# Shaping a minibinder for a Mog1p/PsbP-like protein

The target is a Mog1p/PsbP-like protein from the Suillineae, a group of fungi. Its binding site spans strands, helices and loops, mixing hydrophobic side chains with acidic and other polar ones.

Target sequence: MSSRYAPMNLFGDKGMKALLPVNLINVADMQEIPNSQEIFVYRDSGANIIIDILQRVDMEDPEAAGKFHLDAIAEDNDAIEHHSVLIQRPTANELFPIVLDGRQTLKKAGSIHHLRTLFALFRIKEKNHDVVVSFNMPIDTGNGPGKDGAITAEQEQAIEPDFYRVVDSLRIVDYNLFAV

Starting binder, 93 residues: MSEKEKRVLRKLFKLLEEYAEENGIDIADLTFEEVLKLVVDAKNGGKGVARKYYEDAKDIPPKDIEEIAYILFLVLVLLGLNPTFRKKKKKRR

The two are predicted to dock like this:
């Protein structure tokens, strides 16, 4: 049986690397994406993965910095409501990421959508950048789980370990990735 | 995914963009049924903007049509949930 995860080079051959689920759809293969992002979609649901290189937010507390980034995402989505909680866990990654479990309520095309985002923040202080990993899971898109791109409870349970595998395996290969 | 499959997906995504633009609608609001209809129209040399993509779609096996339409639809779900990516121009604070 093949492994569920495989090594992936991110941001070119020498930028970053992580173990990612196999069989993801790489959005760059289908359309132009920003140079600061890597974007993948699951084949069997509306769940997606975004890895984003951002300017460091000027906050020393990692939880505050993470919530600032996640709040900005929710604001860009025009979320009706959003909140997040810190997930306390042992870290296997020497970059010491923090993890937030976020929820958003959105109104899209006349329907109420519920989105869960598992979010990791890696602070690269030496280069004045923040790296974020987001797993976005549409829990309900107006017609209940498993419909119109929403994930099922079974899919949600399978995706959560994927998030932690990516977070625990992510490595910066060449810190010059963060030039300017 | 093979290079041929990637090329087909890129072209059909452009079909979705042109259809949305022509009809003045938000591409992220296309339903799976609308996406499926457009893929079928392109494969069959159908009508409107879809006809422009016949040469790219004609050789899609009938058994793969729903999967291809679903992949395209899942990318639209992504766009609807990530407007910052979609707009490209917003700065992070």
């Amino acid at each position: 049986m093949s492994s569920r995860y495989a090594p992936m080079n991110l941001f070119g051959d020498k930028g970053m690397k992580a173990l990612l689920p196999v069989n993801l759809i790489n959005v760059a293969d289908m359309q132009e994406i920003p140079n600061s992002q890597e974007i993948f979609v699951y084949r069997d649901s509306g769940a997606n993965i975004i890895i984003d290189i951002l300017q460091r937010v000027d906050m020393e507390d990692p939880e505050a910095a993470g919530k600032f980034h996640l709040d900005a995402i929710a604001e860009d989505n025009d979320a009706i409501e959003h909140h997040s909680v810190l997930i306390q866990r042992p870290t296997a990654n020497e970059l010491f990421p923090i993890v937030l479990d976020g929820r958003q309520t959105l109104k899209k095309a006349g329907s109420i959508h519920h989105l869960r985002t598992l979010f990791a923040l890696f602070r690269i202080k030496e280069k004045n950048h923040d790296v974020v990993v987001s797993f976005n899971m549409p829990i309900d898109t107006g017609n209940g789980p498993g419909k119109d791109g929403a994930i099922t409870a079974e899919q949600e349970q399978a995706i959560e370990p994927d998030f932690y595998r990516v977070v625990d395996s992510l490595r910066i290969v060449d810190y010059n990735l963060f030039a300017v | 995914m093979s290079e041929k499959e990637k090329r087909v997906l890129r072209k059909l995504f452009k079909l979705l963009e042109e259809y949305a633009e022509e009809n003045g609608i938000d591409i992220a609001d296309l339903t799976f049924e609308e996406v499926l209809k457009l893929v079928v129209d392109a494969k069959n040399g159908g009508k409107g903007v879809a006809r422009k993509y016949y040469e790219d779609a004609k050789d899609i096996p009938p058994k793969d049509i729903e999967e291809i339409a679903y992949i395209l639809f899942l990318v639209l779900v992504l766009l609807g949930l990530n407007p910052t990516f979609r707009k490209k121009k917003k700065k992070r604070r």

All structures and binding effects here are computed predictions, not experimental findings. Each step edits the template, meaning the best design so far.

## Step 1. Arg10→Lys/Thr84→Arg

Q: Is Arg10→Lys/Thr84→Arg likely to hurt the interaction?

A: No, predicted binding stays about the same, so the template stands. Lys10 still touches the target's Met30 but loses arginine's contact with Asp29, including a backbone hydrogen bond. Position 84, previously without a stable partner, forms a salt bridge to target Asp52. Gain and loss may cancel.

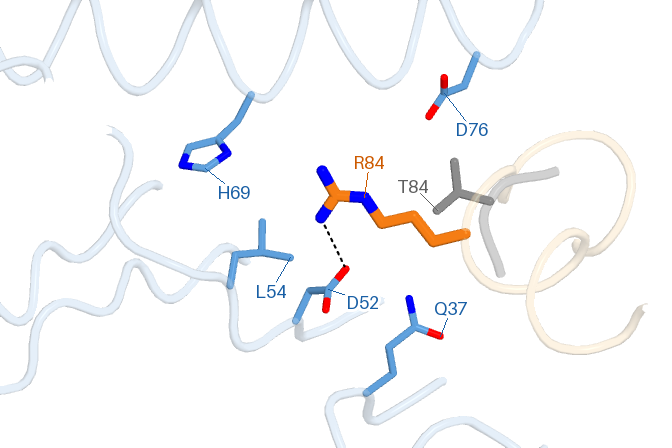
Thr84→Arg near target Gln37, Asp52 and Asp76, with the old side chain gray, the new one orange and target residues blue. The close-ups each come from a single predicted structure, whose polar contacts are dashed; some don't hold up in repeat predictions, and the text doesn't count them.

## Step 2. Thr84→Tyr

Q: True or false: Thr84→Tyr would outperform the template.

A: False, they are predicted to roughly tie, and threonine stays. From helix 5, tyrosine hydrogen-bonds to target Asp52 and reaches Ile73. Perhaps offsetting this, binder Leu78 and Phe85 lose touch with target Val27 and Pro34, respectively.

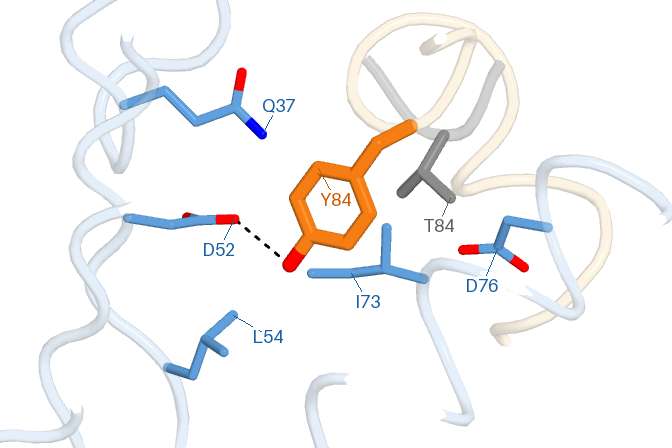
Thr84→Tyr near target Asp52, Leu54 and Ile73.

## Step 3. Lys6→Tyr/Leu9→Met

Q: Is binding lost with Lys6→Tyr/Leu9→Met?

A: No, it is predicted to be preserved, and the template is unchanged. In helix 1, Tyr6 gives up lysine's salt bridge to target Asp29 but lies against both Asp29 and Met30. Met9 meets target Met30 as leucine did, while binder Leu81 loses target Pro138. Added nonpolar contact may compensate for the missing charge pair.

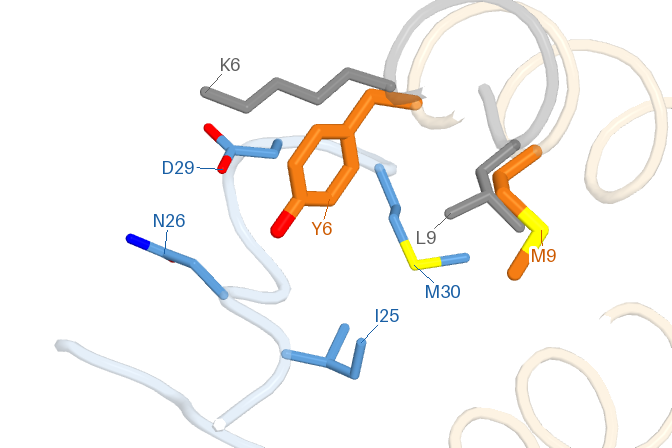
Lys6→Tyr/Leu9→Met beside target Asp29 and Met30.

## Step 4. Val75→Tyr

Q: Could Val75→Tyr give the binder a tighter hold?

A: No, the modelled hold is looser, so valine stays. Val75, in helix 4, rests on target Met30. Tyrosine additionally reaches target Val27 and hydrogen-bonds to Gln31, but binder Leu78 and Pro83 lose target Val27 and Asp76, respectively. The large ring probably disturbs how the surrounding interface settles.

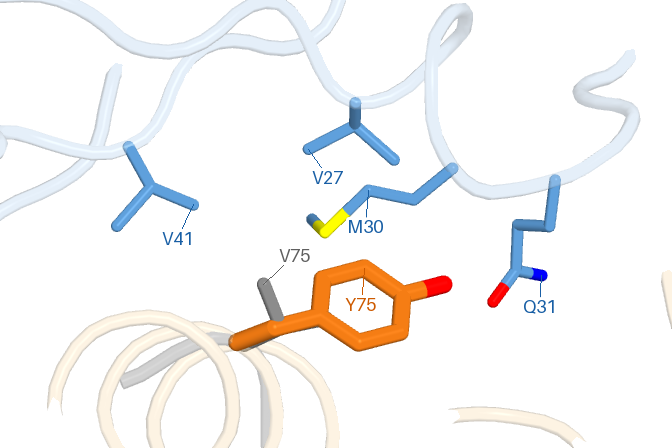
Val75→Tyr among target Val27, Met30, Gln31 and Val41.

## Step 5. Met1→Tyr/Arg93→Val

Q: Does Met1→Tyr/Arg93→Val make a better or a worse binder?

A: A worse one, by prediction, and both edits are dropped. Met1 only grazes target Arg43, whereas tyrosine hydrogen-bonds to it. At the binder's other end, neither Arg93 nor valine has a lasting target partner. These contacts do not explain the decline.

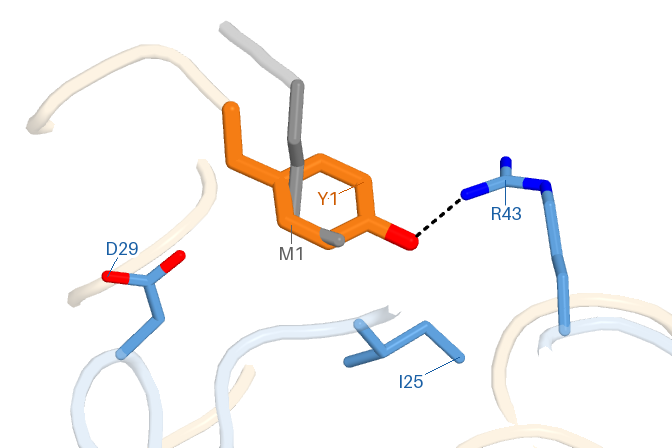
Met1→Tyr near target Ile25, Asp29 and Arg43.

## Step 6. Leu74→Val

Q: What is the expected effect of Leu74→Val on binding?

A: Little effect is expected, and leucine remains. Valine keeps this helix 4 position against target Val41 and Ser45 and adds Gly46. Binder Tyr70 and Val77 also gain target Ser45 and Gly46, respectively. Either aliphatic side chain seems adequate.

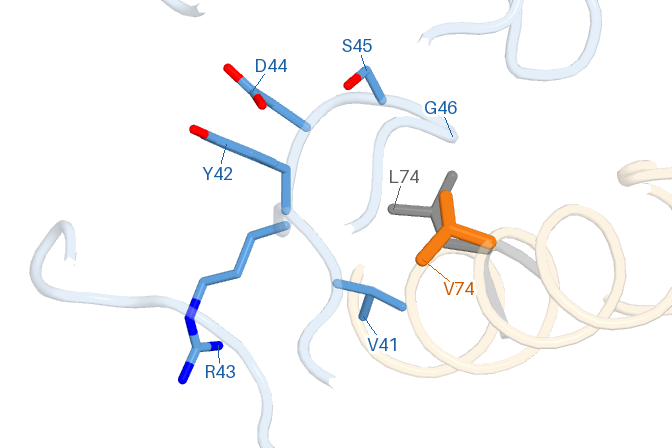
Leu74→Val beside target Val41, Ser45 and Gly46.

## Step 7. Tyr70→Arg/Leu81→Ser

Q: Is Tyr70→Arg/Leu81→Ser likely to weaken the interaction?

A: No, computed binding is similar, so the template stands. In helix 4, Arg70 trades tyrosine's contact with target Asp44 for a hydrogen bond to the backbone of Arg43. Ser81 loses leucine's contacts with target Leu115 and Pro138 and its backbone bond to Asn77, instead hydrogen-bonding to target Asn48 and touching Asn136. Polar contacts may stand in for hydrophobic ones here.

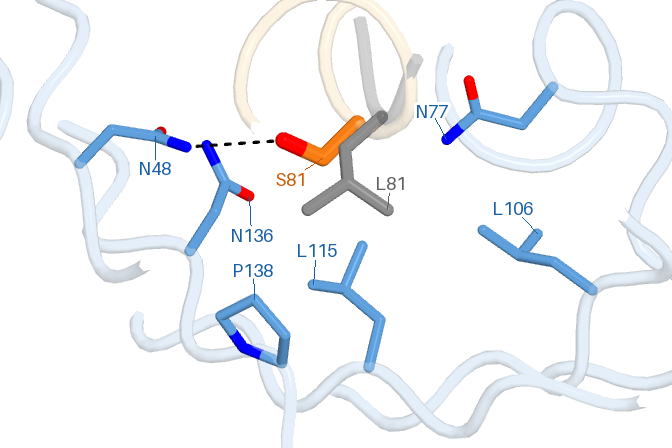
Leu81→Ser among target Asn48, Asn77, Leu115 and Asn136.

## Step 8. Tyr70→Lys/Leu81→His

Q: True or false: Tyr70→Lys/Leu81→His would outperform the template.

A: True, it is predicted to bind better and becomes the template. Lys70 turns a simple contact with target Asp44 into a salt bridge. His81 keeps leucine's links to target Asn77, Leu115 and Pro138, adds Leu106 and hydrogen-bonds to His113. Binder Val77 gains target Gly149 and binder Asn82 bonds to target Asn136, although binder Leu74 leaves target Val41.

Histidine's polar ring plausibly suits a partly hydrophobic, partly polar pocket, but neither edit is tested alone, so the credit cannot be divided.

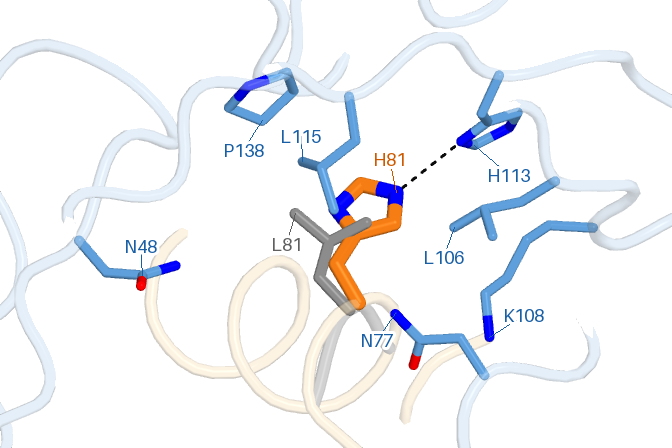
Leu81→His among target Leu106, His113, Leu115 and Pro138.

## Step 9. Leu78→Ala

Q: Is binding lost with Leu78→Ala?

A: No, a gain is predicted, and alanine joins the template. In helix 4, Leu78 touches target Val27, Ile39, Val41 and Asn48; alanine retains only Val41 and Asn48. However, binder Leu74 and Val75 now reach target Asp44 and Val27, respectively, and binder Arg86 hydrogen-bonds to the backbone of target Asn77. Binder Asn82 and Phe85 lose their respective links to target Asn136 and Gln31. A smaller side chain may let the helix sit more comfortably against the target's strands.

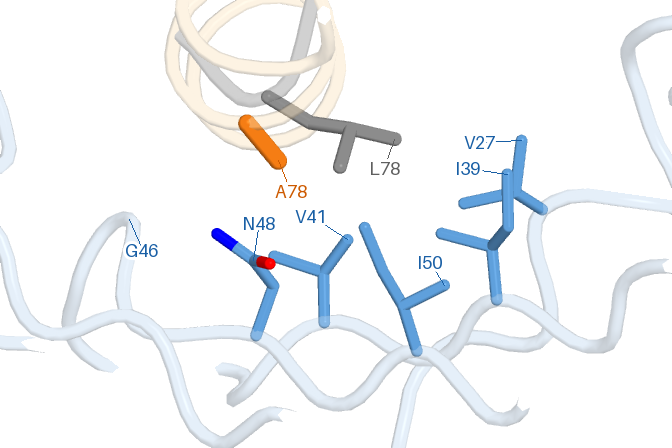
Leu78→Ala facing target Val27, Ile39, Val41 and Asn48.

## Step 10. Glu17→Asp

Q: Could Glu17→Asp tighten the binder's hold?

A: No, the predicted hold is similar, and glutamate stays. Either acid at this helix 1 position merely brushes target Gln31, so shortening it probably changes little.

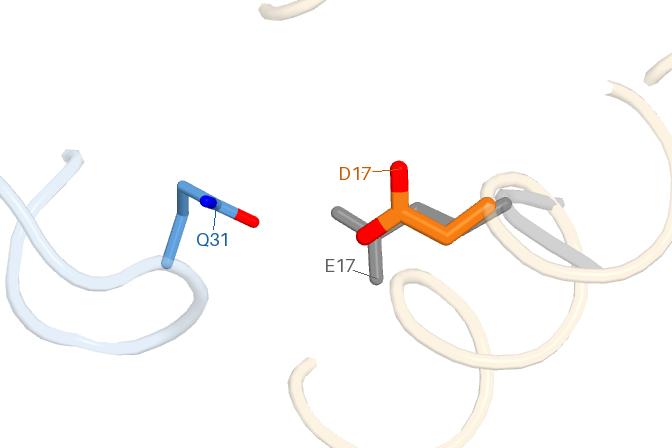
Glu17→Asp near target Gln31.

## Step 11. Pro83→Leu

Q: Does Pro83→Leu yield a better or a worse binder?

A: Neither; it is modelled as comparable, and proline remains. In helix 5, proline meets target Ile73, Asp76 and Asn77, while leucine keeps only Asn77. Binder Arg86 loses target Asn77 as binder Phe85 gains target Gln31. The contacts leave unclear why the losses cost so little.

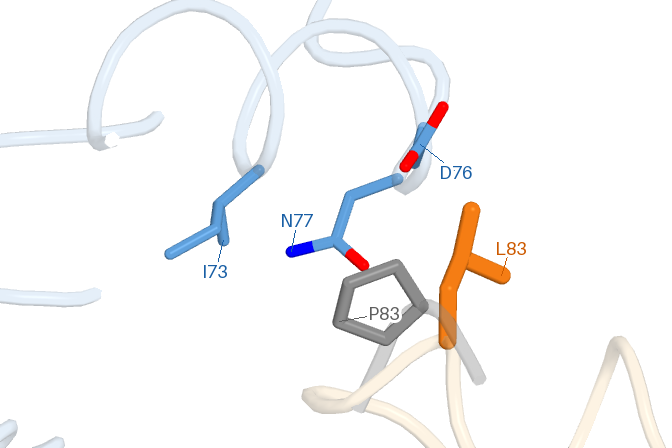
Pro83→Leu beside target Ile73, Asp76 and Asn77.

## Step 12. Asn82→Leu

Q: Briefly, what should Asn82→Leu do to binding?

A: No real change is expected, so asparagine stays. Both side chains lean on target Ile50 from a binder loop. The backbone of binder Ala28 gains a hydrogen bond to target Lys108, but binder Phe85 loses target Ile33 and Ile39, possibly an even trade.

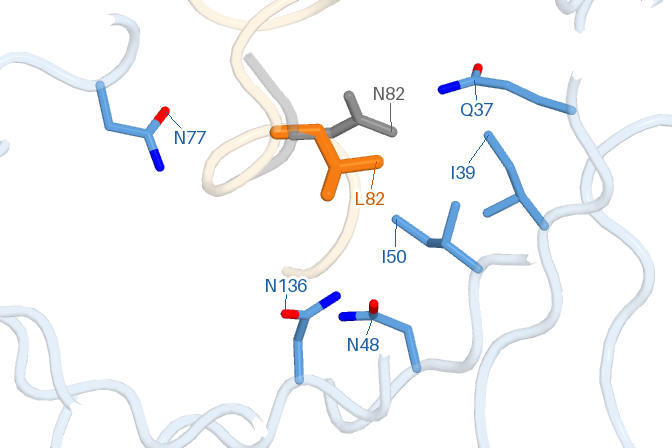
Asn82→Leu near target Gln37, Ile50 and Asn136.

## Step 13. Arg10→Lys

Q: Is Arg10→Lys alone likely to hurt the interaction?

A: No, predicted binding holds steady, and the template keeps arginine. Lysine still lies against target Asp29 and Met30 but lacks the hydrogen bond to that aspartate's backbone. Together with step 1, this suggests the bond is dispensable.

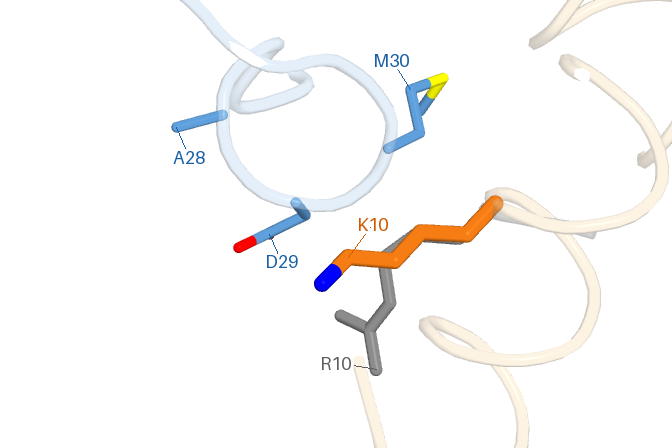
Arg10→Lys beside target Ala28, Asp29 and Met30.

## Step 14. Phe85→Leu/Lys88→Phe

Q: True or false: Phe85→Leu/Lys88→Phe would beat the template.

A: True, computed binding improves, and both edits are carried forward. In helix 5, Leu85 preserves phenylalanine's contacts with target Ile33 and Ile39. Lys88 has no consistent partner, whereas Phe88 covers target Glu32, Ile33 and Pro34.

Binder Leu72, His81 and Thr84 gain target Met30, Asn136 and Gln37, respectively. Meanwhile, the binder's own Asp29 loses a salt bridge to target Lys108, binder Leu74 leaves target Asp44, and binder His81 loses its backbone bond to target Asn77. An aromatic ring on the target's loop could explain the gain, though neither edit is isolated.

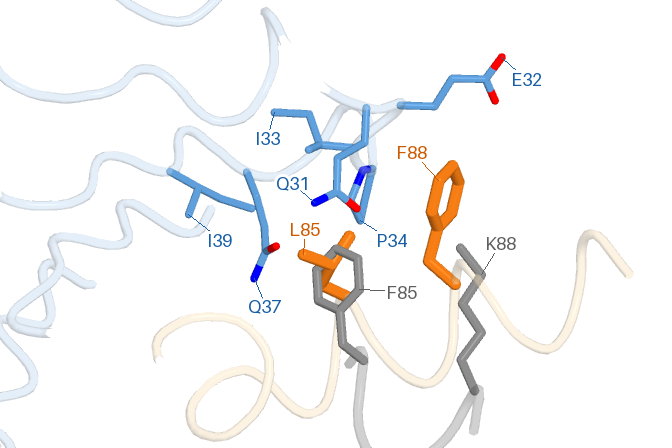
Phe85→Leu/Lys88→Phe near target Glu32, Ile33, Pro34 and Ile39.

## Step 15. Lys6→Arg/Phe13→Met

Q: Is binding lost with Lys6→Arg/Phe13→Met?

A: No, it is predicted to be about the same, and the template stands. Arg6 maintains the salt bridge to target Asp29, and Met13 takes over phenylalanine's contact with target Gln31, although binder Leu72 loses target Met30. Both helix 1 replacements appear to do their predecessors' jobs.

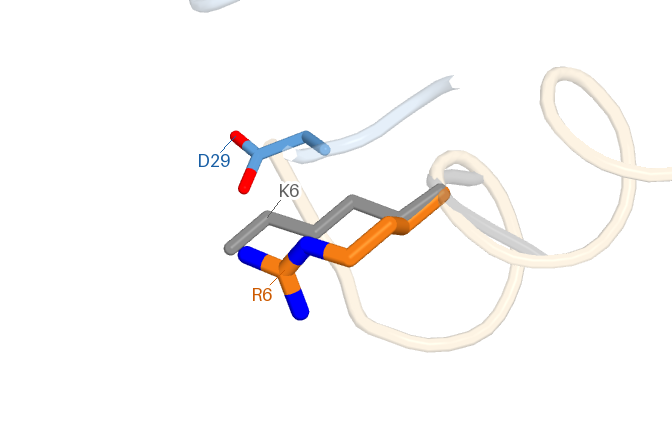
Lys6→Arg beside target Asp29.

## What this target wants

The best design comes from step 14 and carries Tyr70→Lys/Leu78→Ala/Leu81→His/Phe85→Leu/Lys88→Phe. It is predicted to bind far better than the start, with a confidently modelled interface.

Final sequence: MSEKEKRVLRKLFKLLEEYAEENGIDIADLTFEEVLKLVVDAKNGGKGVARKYYEDAKDIPPKDIEEIAKILFLVLVALGHNPTLRKFKKKRR

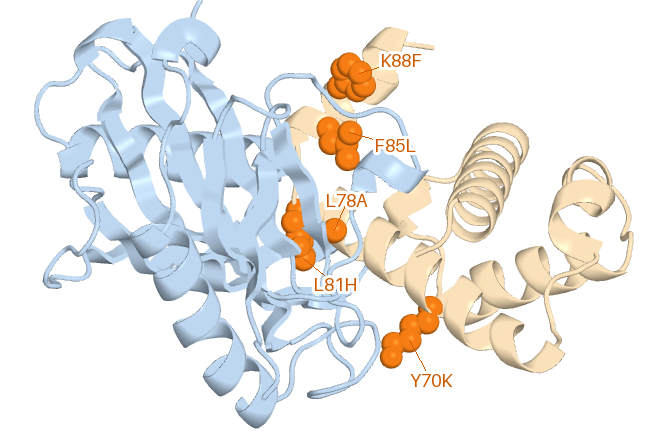
The final complex, with the target pale blue, the binder pale orange and side chains that differ from the start as orange spheres.

The predictions favor an interface carried by binder helices 4 and 5. In helix 4, Ile71, Leu72 and Val75 supply aliphatic surface around target Met30, while a small side chain at 78 suits target Val41 and Asn48. Histidine at 81, facing a mixed pocket, is favored together with lysine at 70, although the lysine's salt bridge is absent from the final model.

In helix 5, the predictions favor leucine at 85 paired with phenylalanine at 88, around target Ile33. Binder Arg86, Lys87 and Arg92 add polar links to target Asn77, Asp76 and Glu32, though no step tests them. Helix 1 covers target Asp29 through Gln31 and tolerates the replacements tried.

The predictions argue against a bulky ring at 75 and the paired terminal edits Met1→Tyr/Arg93→Val. They also caution against judging a side chain only by its own contacts: tyrosine at 75 gains partners and fares worse, while alanine at 78 sheds them and fares better.